The starting design is a nanobody modelled against the Rho-binding antiterminator.

Target sequence: MPNVSPATASYSVQGMLREYLGSGQLTEVIYRDSAGQVCQVHDVIRDLCSRAGQDFLLLGRGTLLPFDHVITINGRLLTDSAG

Starting nanobody: EVQLLESGGGLVQPGGSLRLSCAASGRTSNLLLMAWFRQAPGKERELVSEIFINGVTKYADSVKGRFTISRDNSKNTLYLQMNSLKPEDTAVYYCNAVDTTRSGVYDYWGQGTLVTVSS

The two are predicted to dock like this:
Amino acid sequence: MPNVSPATASYSVQGMLREYLGSGQLTEVIYRDSAGQVCQVHDVIRDLCSRAGQDFLLLGRGTLLPFDHVITINGRLLTDSAG
Amino acid sequence: EVQLLESGGGLVQPGGSLRLSCAASGRTSNLLLMAWFRQAPGKERELVSEIFINGVTKYADSVKGRFTISRDNSKNTLYLQMNSLKPEDTAVYYCNAVDTTRSGVYDYWGQGTLVTVSS
Repeated sequence: MPNVSPATASYSVQGMLREYLGSGQLTEVIYRDSAGQVCQVHDVIRDLCSRAGQDFLLLGRGTLLPFDHVITINGRLLTDSAG
Repeated sequence: EVQLLESGGGLVQPGGSLRLSCAASGRTSNLLLMAWFRQAPGKERELVSEIFINGVTKYADSVKGRFTISRDNSKNTLYLQMNSLKPEDTAVYYCNAVDTTRSGVYDYWGQGTLVTVSS
């Protein structure tokens, strides 16, 4: 059985994403682009999926964001413990 | 409305150490993260390290174990302790800060400080 949950996602991140997946709600995503610039997008979150060991956030417009480039979703950091 | 000023760059021999500082001024109380980037001649700017408001740190693989990012909240100053320096660490190092408000996300950059590692 394929596990569609990303292997690197923490429990609290998976719970947060469970709230948004399939909801149709516009969601604020803040991320770094490939040049390191911080960008903001508002879109629905369709899925969090894995390809070749990398996790991606699939947005409503078809955009795939590498999950390790995502900073916040609706203002909540994707880091959930002190390092 | 955040100003960043880097310092601490210079010429150092391989195996040496440097400590970079980035003084932040202006509206600094709720920065989401601060980071160090570097750019070597002819190469793209790359993320070196970042520290988030919740205290989590991240490092590029090439610097793990050698570099340490830290922040002194009382001085609004970001640091990068650079140990065991190699010639490939030669670059201009930039301080970066990210702020979010209800009006959007703001991305601030310093002017850079040059680090040269050469025998």

Residues are numbered sequentially along each chain, not by an antibody scheme. None of these nanobodies has been made or assayed, so every structure and binding effect is computed.

The nanobody lies across several target strands and a neighbouring loop. Its Glu50 forms a salt bridge with the target's Arg32, which also meets the nanobody's Asn96 and Phe37. In CDR1, Leu32 and Leu33 rest against the target's Ile71. In CDR2, Phe52, Asn54 and Val56 face the target loop carrying Leu77, Thr79 and Ala82, while in CDR3, Val98 and Val105 cover the target's Val38. Each design below makes one swap in the nanobody and is compared with the best design so far.

## Design 1: position 54

With p.Asn54Trp, the predicted effect is strongly negative. Asn54 in CDR2 lies against the target's Leu77 and hydrogen-bonds to Thr79, including its backbone. With tryptophan, the nanobody cannot be placed reliably, so the new contacts are unknown. A bulky ring probably cannot replace a small amide here.

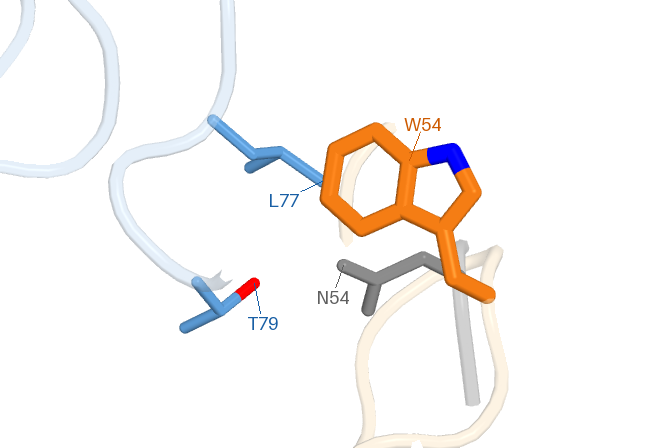
The p.Asn54Trp variant is laid onto the earlier pose, with the old side chain gray, the new one orange and the target's Leu77 and Thr79 blue. Each close-up shows one of several predicted models, with close polar atoms joined by dashes; the text goes by what most predictions agree on, which may be fewer bonds.

## Design 2: position 98

The swap p.Val98Leu gives a poorer predicted binder. Val98 in CDR3 touches the target's Val38. Leucine keeps that contact and reaches Ile71, but the nanobody's Leu32 loses its own contact with Ile71. The longer side chain may crowd its neighbours, cancelling the benefit of extra reach.

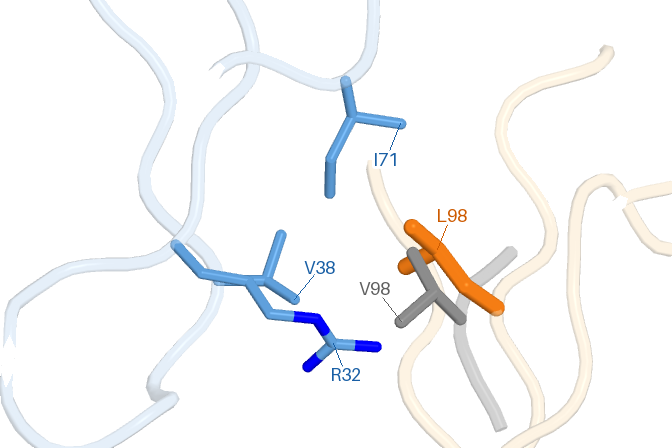
The swap p.Val98Leu is shown with the target's Arg32, Val38 and Ile71.

## Design 3: position 54

For p.Asn54Glu, the predicted effect is negative. Glutamate still hydrogen-bonds to the target's Thr79, but gives up the backbone bond and the contact with Leu77. The nanobody's Leu32 also leaves the target's Thr72. Longer than asparagine and unable to donate a hydrogen bond when charged, glutamate seems a poor match for this loop.

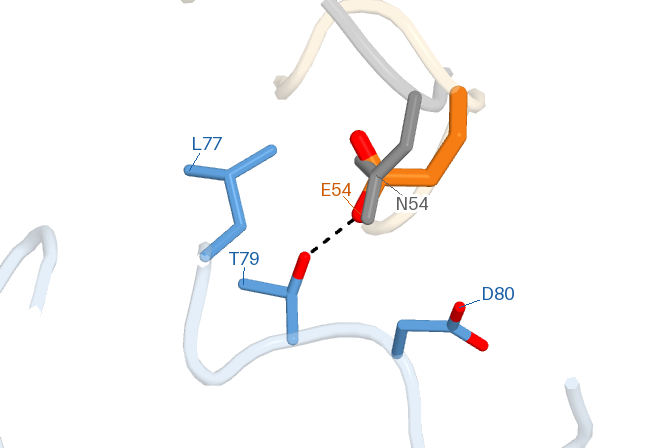
Here p.Asn54Glu appears beside the target's Leu77, Thr79 and Asp80.

## Design 4: position 33

The design carrying p.Leu33Tyr is a much poorer predicted binder. Leu33 in CDR1 makes a hydrophobic contact with the target's Ile71, whereas tyrosine yields no dependable model of the complex. Its rigid ring and polar tip may not fit the space leucine fills.

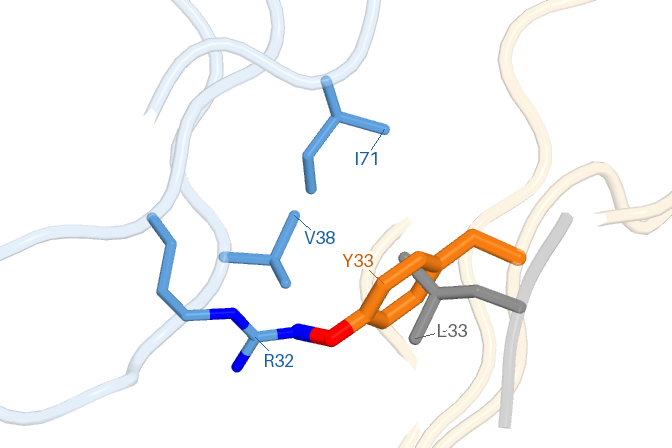
This view shows p.Leu33Tyr with the target's Arg32, Val38 and Ile71.

## Design 5: position 32

Introducing p.Leu32Phe has a negative predicted effect. Leu32 in CDR1 nestles among the target's Ile71, Thr72 and Leu77, and phenylalanine retains only Thr72. Both side chains are hydrophobic, so shape is the likely difference: a flat ring cannot follow the surface as branched leucine does.

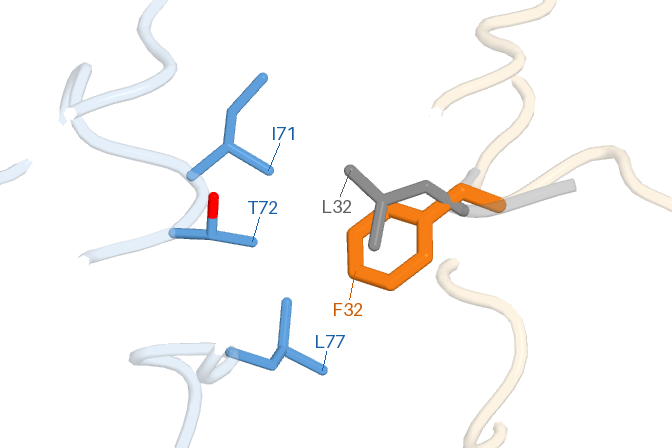
The target's Ile71, Thr72 and Leu77 are drawn around p.Leu32Phe.

## Design 6: position 107

After p.Asp107Glu, predicted binding is about the same. Asp107 in CDR3 only grazes the target's Gln37 and Val38. Glutamate also brushes Arg32 and Gly36, and the nanobody's Leu47 gains contact with that arginine, but these additions appear too marginal to matter. The swap is not kept.

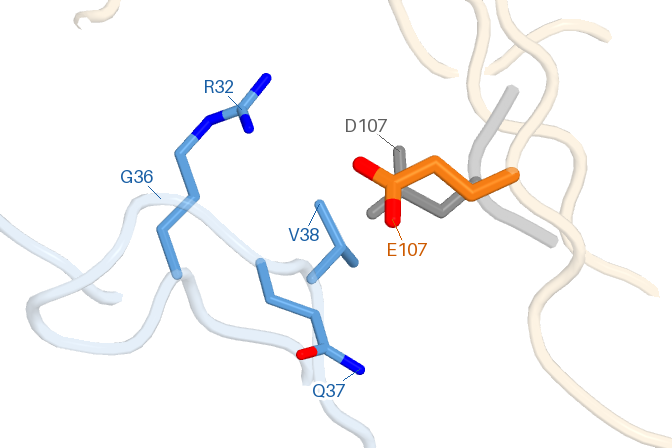
The swap p.Asp107Glu is shown with the target's Arg32, Gly36, Gln37 and Val38.

## Design 7: position 107

The predicted effect of p.Asp107Ser is neutral. Serine makes no consistent contact with the target, and the nanobody's Phe52 loses contact with the target's Leu77. Removing the charge costs little, suggesting that aspartate contributes little in this pose. The starting nanobody remains the best design so far.

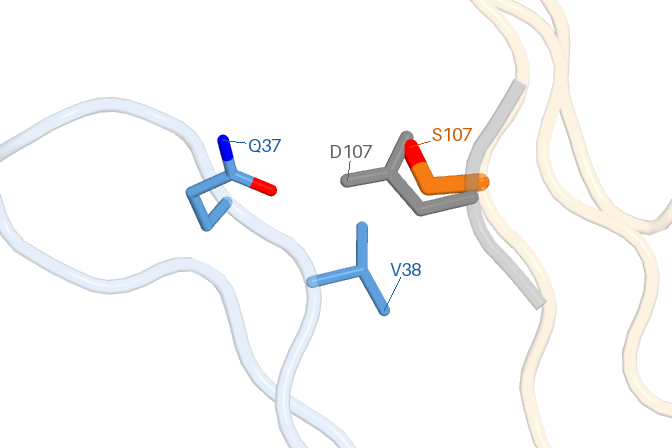
Here p.Asp107Ser appears with the target's Gln37 and Val38.

## Design 8: position 56

With p.Val56Gly, the nanobody is a better predicted binder. Val56 in CDR2 leans on the target's Thr79 and Ala82, while glycine merely skims the stretch from Thr79 to Ala82. The nanobody's Asn54 gains contact with the target's Ser81 and loses a hydrogen bond to Thr79, though the backbone bond survives. Glycine has no side chain and allows unusual backbone angles, which may let the two loops settle together more comfortably. This becomes the best design so far.

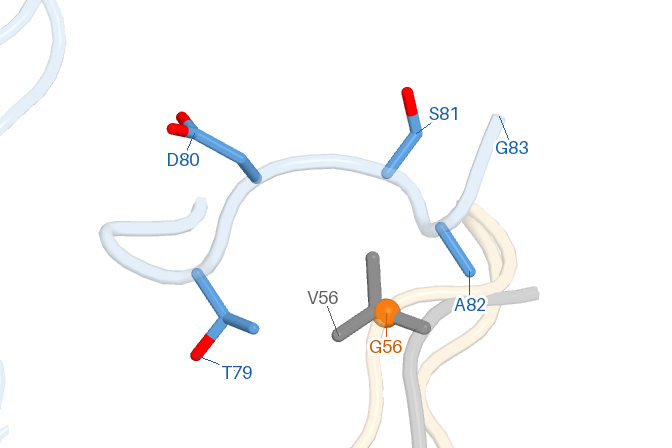
The swap p.Val56Gly is shown beside the target's loop from Thr79 to Gly83.

## Design 9: position 32

The swap p.Leu32Gln makes a far poorer predicted binder. Where leucine contacts the target's Ile71, Thr72 and Leu77, glutamine only brushes Leu77. The nanobody's Phe52, which reaches Ile71 in the best design so far, loses that contact too. Together with the phenylalanine result, this suggests that both leucine's shape and its nonpolar character matter.

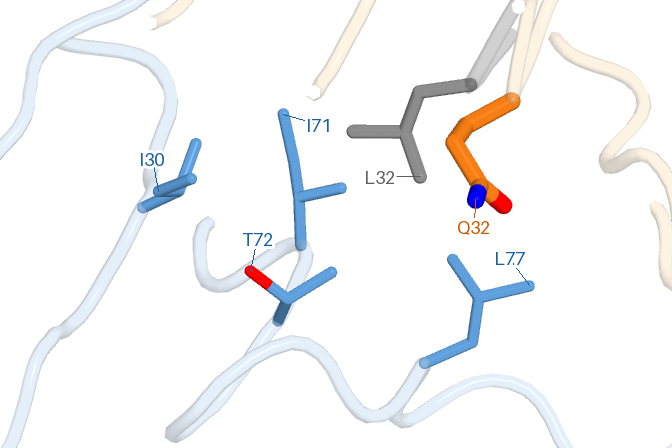
This view shows p.Leu32Gln with the target's Ile30, Ile71, Thr72 and Leu77.

## Design 10: position 57

With p.Thr57Glu, predicted binding is essentially unchanged. Threonine and glutamate at this CDR2 position both have only a glancing contact with the target's Thr79. The new charge probably faces solvent, and the swap is not carried forward.

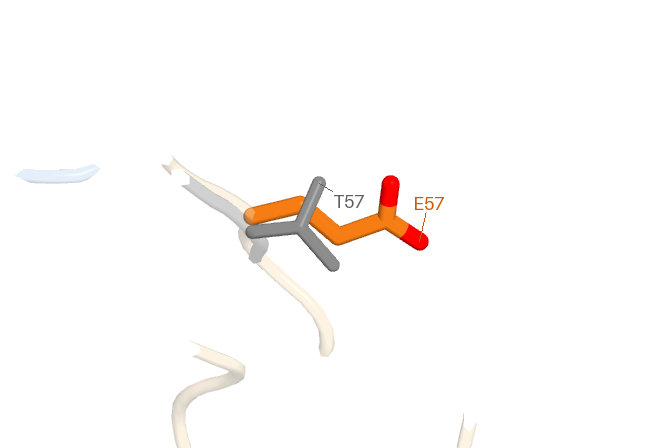
The swap p.Thr57Glu is shown with no target residue close enough to be drawn.

## Design 11: position 52

For p.Phe52Leu, the predicted effect is strongly negative. Phe52 in CDR2 now spans the target's Ile71, Leu77 and Thr79, linking a strand to the loop. Leucine holds only Thr79, and is apparently too small to cover the hydrophobic patch.

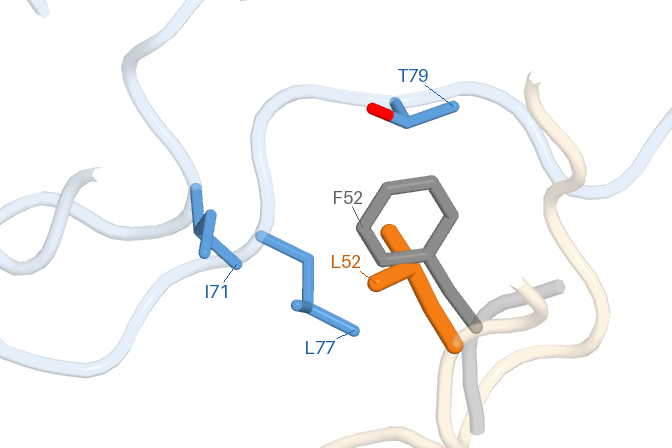
The target's Ile71, Leu77 and Thr79 are drawn around p.Phe52Leu.

## Design 12: position 98

The design with p.Val98Ala is a better predicted binder. Alanine touches the target's Val38 just as valine does, so the contacts alone do not explain the gain. Since the larger leucine did worse, a reasonable inference is that a small side chain lets CDR3 sit closer. Ala98 joins Gly56 in the best design so far.

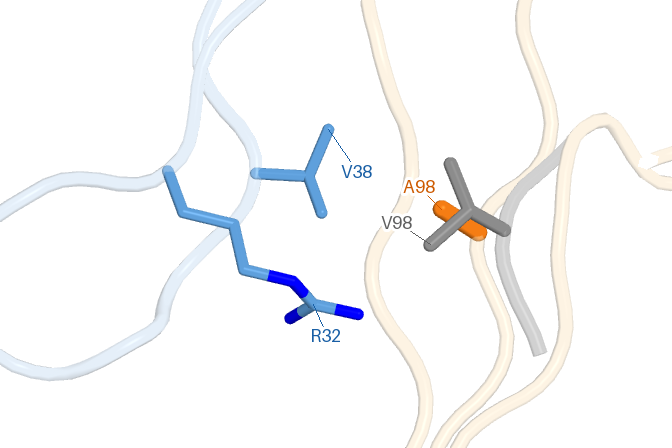
Here p.Val98Ala appears with the target's Arg32 and Val38.

## Design 13: position 54

The predicted effect of p.Asn54Asp is negative. Aspartate keeps the contact with the target's Leu77 and hydrogen-bonds to Thr79, but loses Ser81 and the bond to the Thr79 backbone. Because aspartate and asparagine are nearly the same size, this points to chemistry. Both acids tried here lose the backbone bond, plausibly because it needs the amide's donor group, and the target's nearby Asp80 may also repel them.

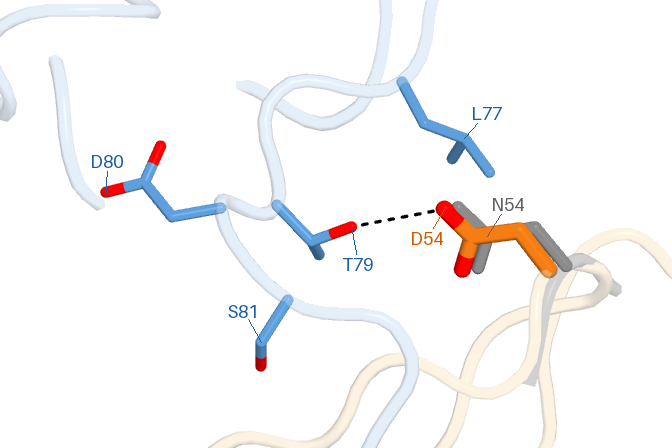
The swap p.Asn54Asp is shown with the target's Leu77, Thr79, Asp80 and Ser81.

## Design 14: position 107

Introducing p.Asp107Asn has a positive predicted effect. In the best design so far, Asp107 now touches the target's Val38 and hydrogen-bonds to its backbone. Asparagine preserves these interactions and adds contact with Gln37, while the nanobody's framework Trp109 comes to rest against Gln37 and hydrogen-bonds to it.

A neutral amide may be easier to bury against this strand than a charge. Serine also removed the charge, without benefit, but it is shorter and was tried on a design where this position hardly met the target. Asn107 is carried forward.

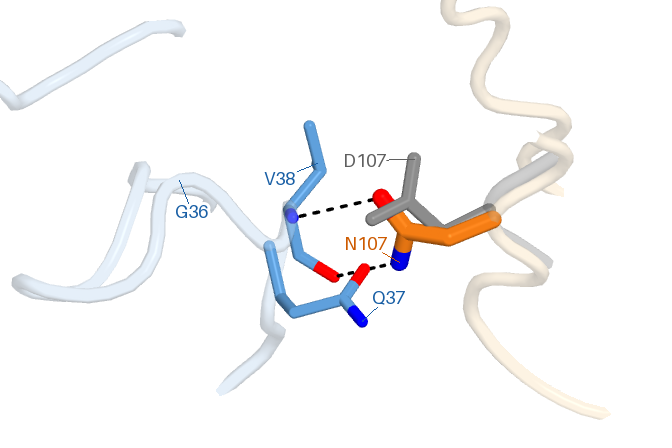
This view shows p.Asp107Asn with the target's Gly36, Gln37 and Val38.

## Design 15: position 52

The swap p.Phe52Trp yields a poorer predicted binder. Tryptophan keeps the target's Leu77 and Thr79 but loses Ile71, and the nanobody's Asn54 loses both Ser81 and its bond to the Thr79 backbone. A new contact between the nanobody's Thr100 and the target's Ile30 does not compensate. With leucine seemingly too small and tryptophan too large, phenylalanine looks well matched.

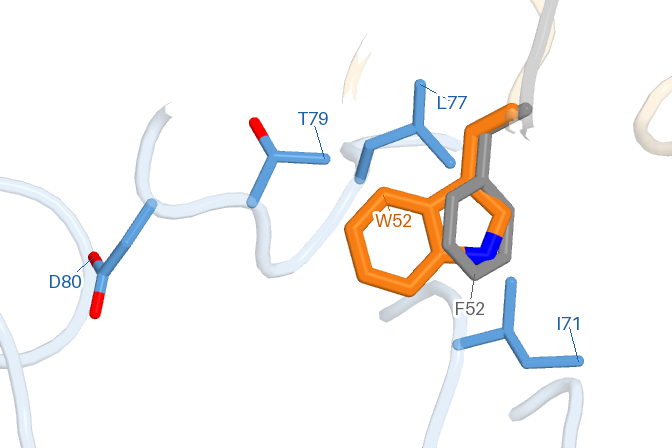
The target's Ile71, Leu77, Thr79 and Asp80 are drawn around p.Phe52Trp.

## Design 16: position 96

With p.Asn96Gln, the predicted effect is neutral. Either amide at this CDR3 position hydrogen-bonds to the target's Arg32. Glutamine also bonds to the Gly36 backbone, and the nanobody's Thr100 meets the target's Ile30. These gains may be offset by the cost of ordering a longer side chain, and Asn96 stays.

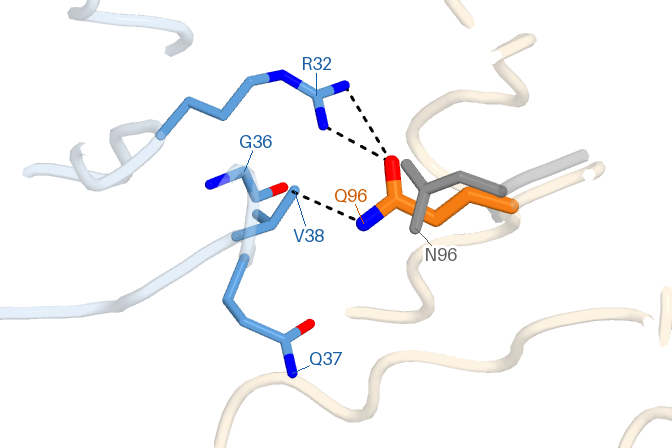
The swap p.Asn96Gln is shown with the target's Arg32, Gly36, Gln37 and Val38.

## The final design and what the target favors

The best design overall is design 14, carrying p.Val56Gly/p.Val98Ala/p.Asp107Asn. It is a far better predicted binder than the starting nanobody, and its interface is modelled with confidence.

Final nanobody: EVQLLESGGGLVQPGGSLRLSCAASGRTSNLLLMAWFRQAPGKERELVSEIFINGGTKYADSVKGRFTISRDNSKNTLYLQMNSLKPEDTAVYYCNAADTTRSGVYNYWGQGTLVTVSS

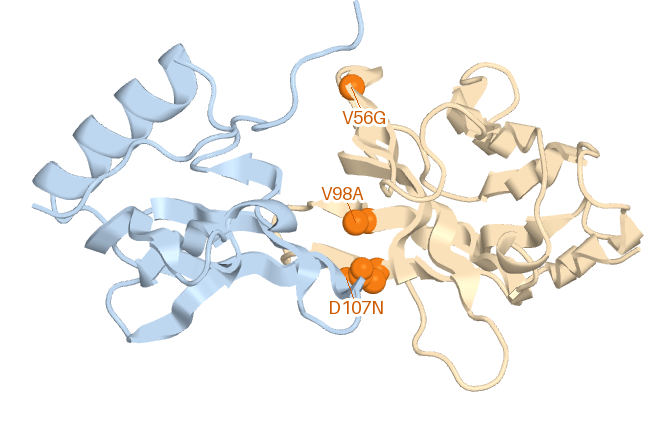
The final complex is shown with the target pale blue, the nanobody pale orange and the side chains that differ from the start as orange spheres.

The predictions favor closely fitted hydrophobic side chains over the target's Val38, Ile71 and Leu77, supplied by the nanobody's Leu33 and Phe52. Leu32 is also preferred to both replacements tried, although it is not among the final model's main contacts. The target's Arg32 stays paired with the nanobody's Glu50, Phe37 and an amide at position 96, though of these only position 96 was varied.

Along the target's exposed backbone, the predictions favor neutral amides: the nanobody's Asn54 at Thr79, and its Asn107 at Val38, with Trp109 meeting the adjacent Gln37. They also favor small residues where the partners approach closely, with glycine at nanobody position 56 and alanine at 98. They disfavor acids or tryptophan at 54, tyrosine at 33, phenylalanine or glutamine at 32, leucine at 98, and either shrinking or enlarging Phe52.